# Reading the interface between a minibinder and a bacterial DUF6998 protein

The starting design is an 88-residue minibinder that lays its third helix and the following loop across a bacterial DUF6998 domain-containing protein. Every structure and binding outcome described here comes from prediction, and none from experiment.

Target sequence: MKLETYTTLELVRAYGEIQKELKSREVIRSKNVVGDLGEYIAINYYNKTPNLPNLQAAPTGTQNIDAISRNGDRYSIKSTTGNVTGVFYGLPNYNSDEKPIQKFEYVIIVKFGNNIDLEKIYELNWDQFLSMKKWHKRMQAWNLPVNNKLPLNSTIIFDSDKDTNFNF

Starting binder sequence: GNYIKLSTPADYDFLYDKLEKEIEKIFEESEAKGEPDDKMFPIIEKGLRKFFSGLGYDVNSDFFQKAMYDAVHDFLEEKFPDDFEDNN

At the beginning of helix 3, binder Asp62, Phe63 and Lys66 meet the target loop from Thr60 to Gln63. Further along, binder Tyr69 rests on target Tyr89, and binder Glu78 reaches target Arg29. Binder Val72, His73, Leu76, Phe80, Asp83 and Phe84 gather around target Arg138 and Met139, joined from helix 2 by binder Asp37 and Phe41. Near the end of the chain, binder Asp86 pairs with target Lys134.

Each candidate is built on the best design so far, called the reference, and compared with it. Changes always refer to the binder.

## V72M

V72M in the binder is expected to raise affinity for the target. Valine at this helix 3 position lies against target Met139, whereas methionine only grazes it, so direct contact does not explain the gain. Methionine generally suits a helix better than branched valine does, which may contribute. The change is carried forward.

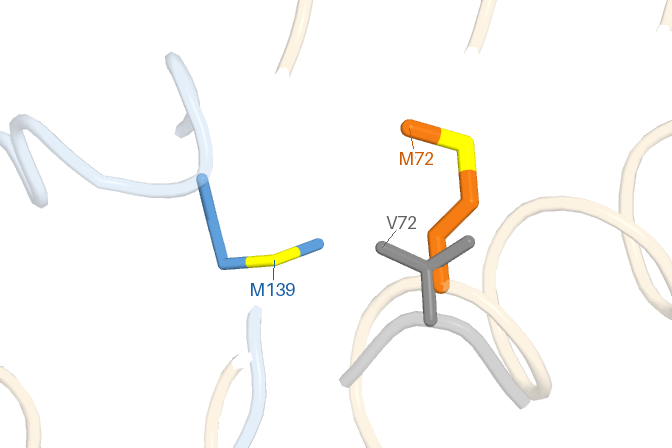
V72M beside target Met139, with the old side chain in gray, the new one in orange and the target in blue. In every panel, a dashed line is a polar contact in that particular model; a bond that most other predictions lack is treated as absent in the text.

## F80Q + N88T

The predicted effect of F80Q + N88T on binding is strongly unfavorable. In the reference's terminal loop, Phe80 leans on target Arg138, while Asn88 just brushes target Asn147. The candidate cannot be placed reliably on the target. Losing an aromatic face beside arginine is a plausible cause, but the two changes cannot be separated. Neither is kept.

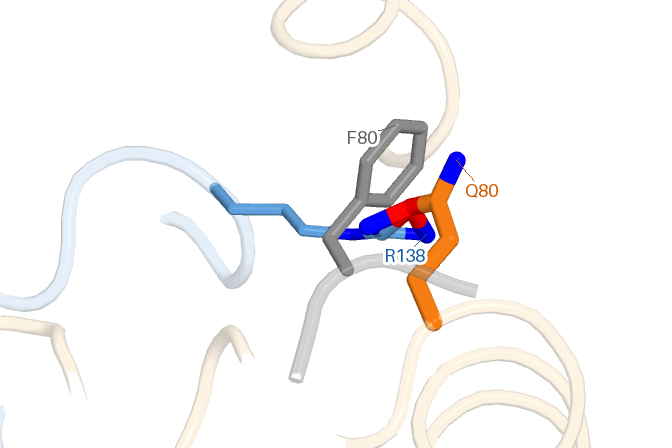
F80Q shown with target Arg138.

## K66D

The binder bearing K66D is predicted to engage the target less tightly than the reference does. Lysine on helix 3 reaches target Gly61, while the shorter aspartate finds no lasting partner. Binder Phe63 also loses its backbone hydrogen bond to that glycine, and binder Asp86 lets go of target Asn83 while settling against target Asn147. Aspartate, a poor helix former of opposite charge, may disturb how the helix sits. Lys66 stays.

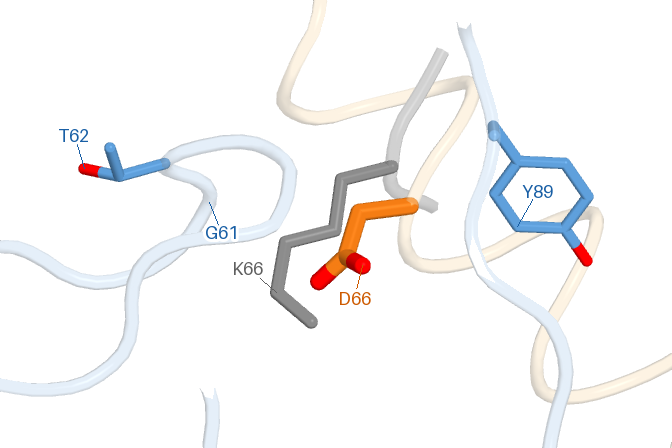
K66D near target Gly61, Thr62 and Tyr89.

## D13N + D62L

Here D13N + D62L sharply lowers predicted binding. Binder Asp13 on helix 1 only skims target Arg29 and Ser30, and binder Asp62 on helix 3 sits against target Gln63. With both replaced, no dependable bound arrangement emerges. Leucine may suit that polar neighbor poorly, although either change, or the combined loss of two negative charges, could be responsible. The reference is unchanged.

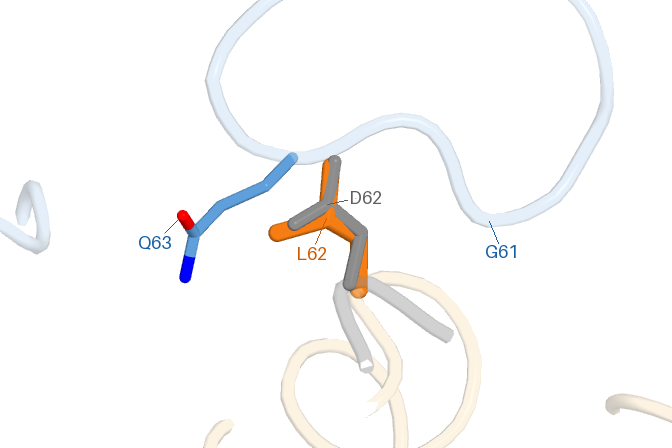
D62L with target Gly61 and Gln63.

## D86F

For D86F, the call is that predicted binding is about flat. Aspartate in the terminal loop makes a salt bridge with target Lys134 and hydrogen bonds with target Asn83 and Asn147. Phenylalanine gives these up and lies against target Val84. Nonpolar contact may offset the loss, or the polar bonds may be worth little where water competes for them. The change is not adopted.

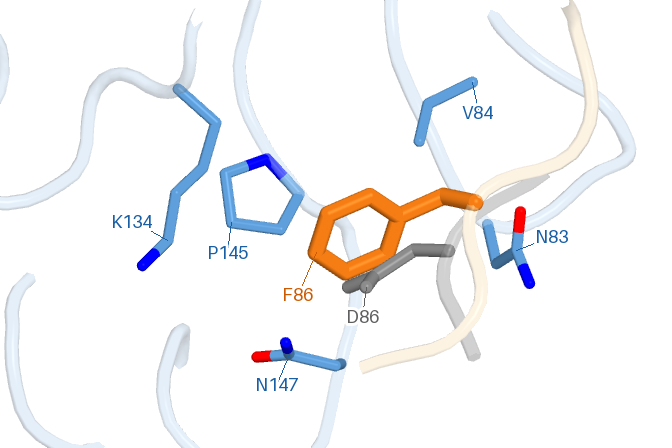
D86F among target Asn83, Val84, Lys134, Pro145 and Asn147.

## Y69N

Y69N is expected to leave affinity for the target roughly intact. Both tyrosine and the much smaller asparagine contact target Tyr89 from helix 3, which suggests that this contact does not need a ring on the binder's side. The reference keeps Tyr69.

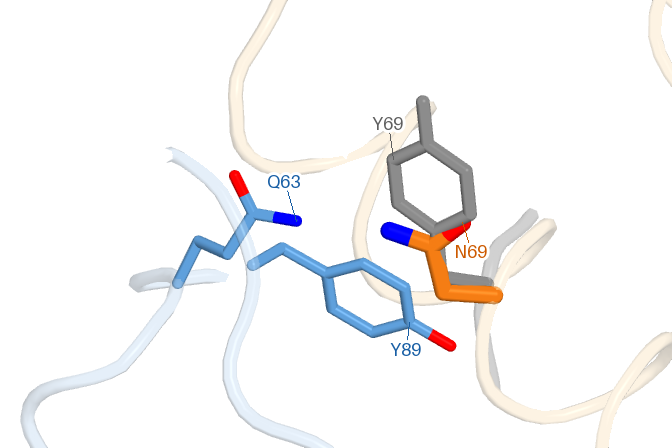
Y69N alongside target Gln63 and Tyr89.

## F84S

The computed effect of F84S on binding is unfavorable. From the terminal loop, phenylalanine spans target His136, Arg138 and Met139, while serine holds on to none of them. Binder Leu76 also parts from target Arg138, binder Asp83 loses its backbone hydrogen bond to target His136, and binder Asp86 no longer packs against target Asn83.

New contacts from binder Tyr12 to target Thr60 and from binder Glu77 to target Met139 do not compensate. The ring probably both covers this patch and positions its neighbors, and it is retained.

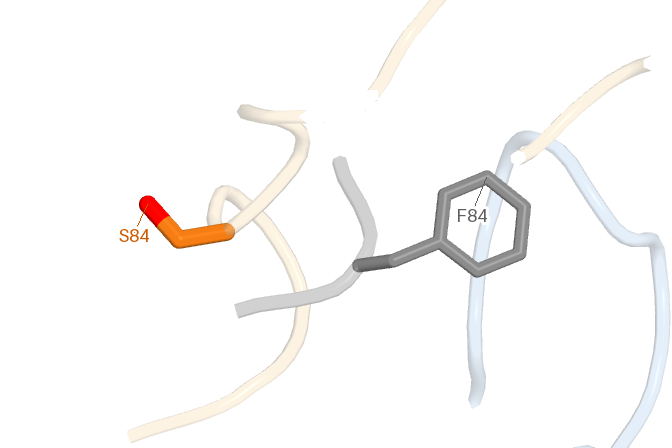
F84S with the old binder laid onto the new pose, and no target residue near enough to draw.

## H73Y + E85T

The binder bearing H73Y + E85T is predicted to engage the target far more tightly than the reference does. Histidine on helix 3 touches target Gly86 and Met139. Tyrosine keeps both contacts, adds target Val87 and forms a hydrogen bond with the backbone of target Thr85.

The binder's own position 85, in the terminal loop, only brushes target Asn83 and Val84 as either glutamate or threonine. The contacts point toward the longer reach of tyrosine, though this candidate alone cannot assign the credit. Both changes enter the reference.

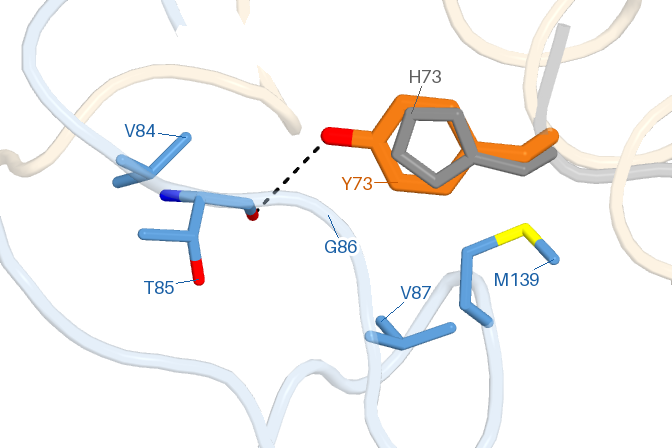
H73Y beside target Val84, Thr85, Gly86, Val87 and Met139.

## Y73F

Here Y73F lowers predicted binding. Phenylalanine still lies against target Thr85, Gly86, Val87 and Met139, but it lacks the hydroxyl, and the hydrogen bond to the target backbone disappears. Elsewhere, binder Glu78 leaves target Arg29, while binder Tyr16 and Asp86 pick up target Asn32 and Pro145, respectively. Since the ring's packing survives, the missing bond is the likeliest explanation. Tyr73 remains.

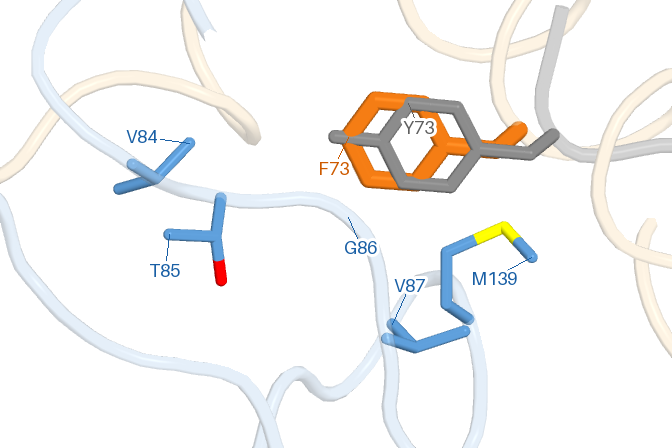
Y73F with the target stretch from Val84 to Val87 and target Met139.

## L76M

The prediction for L76M is that binding stays about level. Leucine and methionine both contact target Arg138 and Met139 from helix 3. They are nonpolar and similar in size, so the site seems tolerant of their difference in shape. Leu76 is kept.

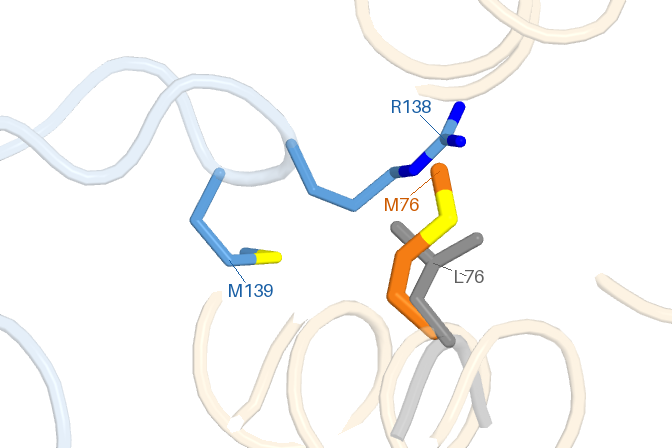
L76M next to target Arg138 and Met139.

## E45K

E45K is expected to raise affinity for the target. Neither glutamate nor lysine at this helix 2 position makes a persistent contact with it. The differences appear on helix 3, where binder Gln65 now rests on target Tyr89 and binder Lys66 gains a backbone hydrogen bond with the same residue. The charge reversal presumably acts indirectly, through electrostatics or the seating of the helices. This candidate becomes the reference.

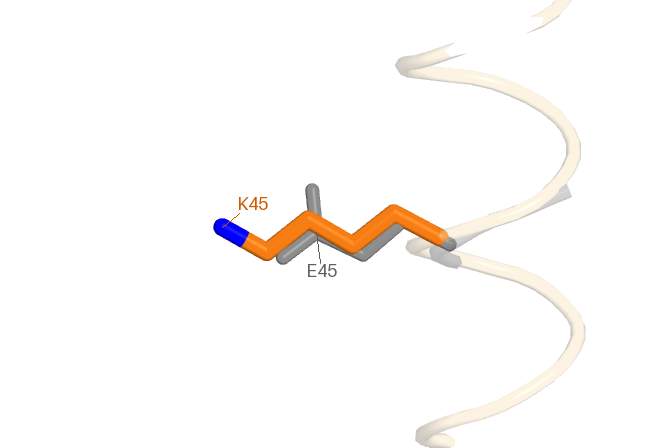
E45K, with no target residue close enough to be shown.

## D62L + F84M

The modelled effect of D62L + F84M on binding is strongly unfavorable. In the reference, Asp62 on helix 3 meets target Gln63, and Phe84 in the terminal loop covers target His136, Arg138 and Met139. The candidate has no trustworthy placement from which to read new contacts.

Both candidates containing D62L fare very poorly, which makes it a suspect. However, it is never tried alone, and F84M removes a ring whose replacement by serine is also costly. Neither change is kept.

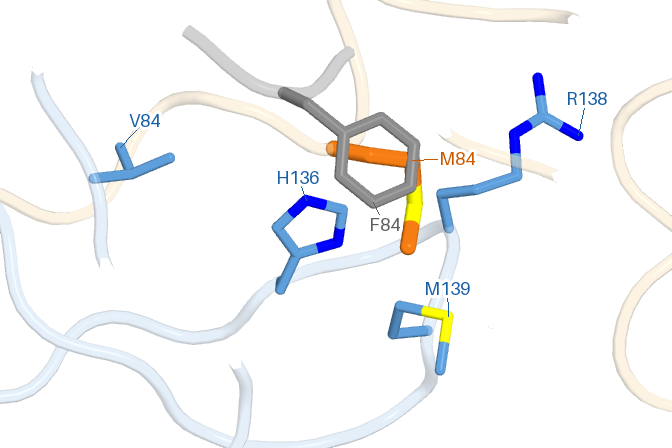
F84M laid onto the earlier design's pose, with target Val84, His136, Arg138 and Met139.

## F41W

The binder bearing F41W is predicted to hold the target less tightly than the reference does. Tryptophan on helix 2 preserves phenylalanine's contacts with target Met139 and Gln140 and adds a hydrogen bond to the Met139 backbone. Binder Met72 also closes against that target methionine. These contacts do not explain the decline, though the larger ring may carry a cost in fit. Phe41 stays.

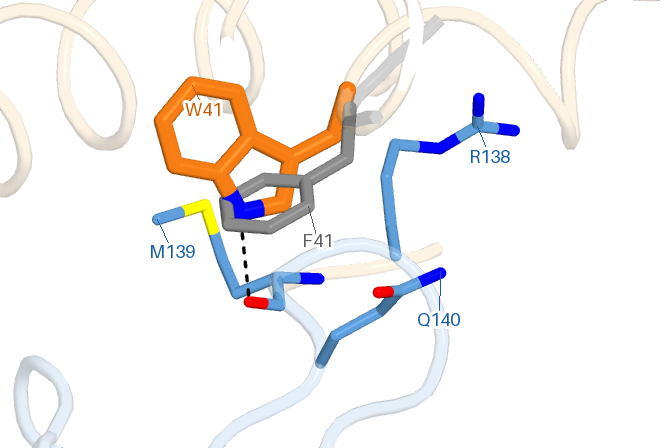
F41W near target Arg138, Met139 and Gln140.

## L76E

Here L76E greatly lowers predicted binding. Leucine on helix 3 lies against target Arg138 in the current reference. Glutamate contacts both that arginine and target Met139, and even forms a salt bridge with the former. Meanwhile, binder Glu20 loses its salt bridge to target Arg29, and binder Gln65 and Lys66 lose their links to target Tyr89.

Given that methionine is tolerated, this position probably needs a nonpolar side chain. Stripping water from a carboxylate may cost more than the new ion pair returns. The change is dropped.

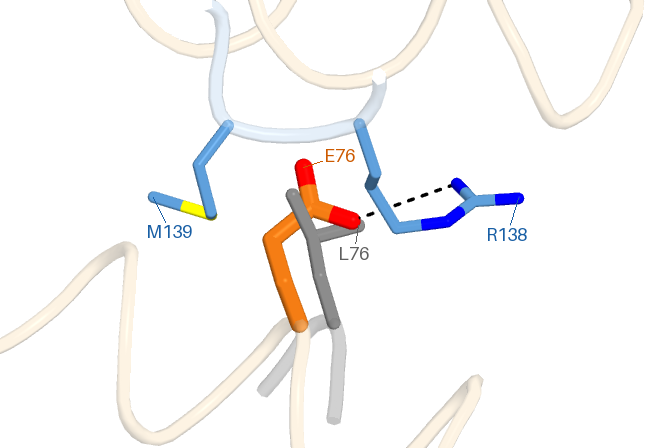
L76E with target Arg138 and Met139.

## Y73H

For Y73H, the call is that predicted binding is sharply down. Histidine on helix 3 retains only target Met139, giving up target Gly86 and Val87 and the hydrogen bond to the backbone of target Thr85. A new contact between binder Phe41 and target Arg138 does not make up for it.

Because binder Thr85 is still present, this reversal isolates position 73 and supports tyrosine as the main source of the earlier paired gain. Tyr73 is retained.

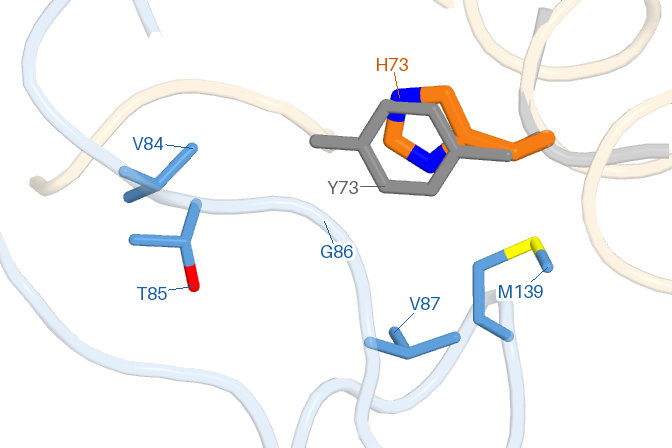
Y73H beside target Val84, Thr85, Gly86, Val87 and Met139.

## V72M + H73Y + E85T + E45K

The best design of the series carries V72M + H73Y + E85T + E45K. Its predicted binding is far better than that of the start, and its interface is modelled with confidence.

Final binder sequence: GNYIKLSTPADYDFLYDKLEKEIEKIFEESEAKGEPDDKMFPIIKKGLRKFFSGLGYDVNSDFFQKAMYDAMYDFLEEKFPDDFTDNN

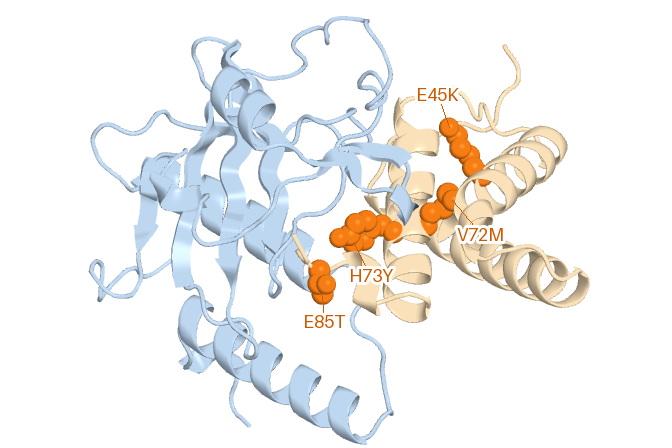
The whole final complex, with the target in pale blue, the binder in pale orange and the side chains that differ from the start as orange spheres.

## What this target wants from a binder

The predictions favor tyrosine at binder position 73, where the ring covers target Gly86, Val87 and Met139 and the hydroxyl reaches the backbone of target Thr85. Around target Arg138 and Met139, they favor nonpolar side chains of suitable size: phenylalanine at binder positions 41 and 84, and leucine or methionine at 76. They also prefer lysine to aspartate at binder position 66, beside target Gly61. Binder Met72 and Lys45 help with little or no direct contact, while binder positions 69 and 86 tolerate the substitutions tried.

The changes to avoid in the binder, by these predictions, are histidine or phenylalanine at 73, serine at 84, tryptophan at 41 and glutamate at 76, even though the last two add polar bonds. Binder Asp62 and Phe80 are prudent to keep, although the evidence for each comes only from paired changes.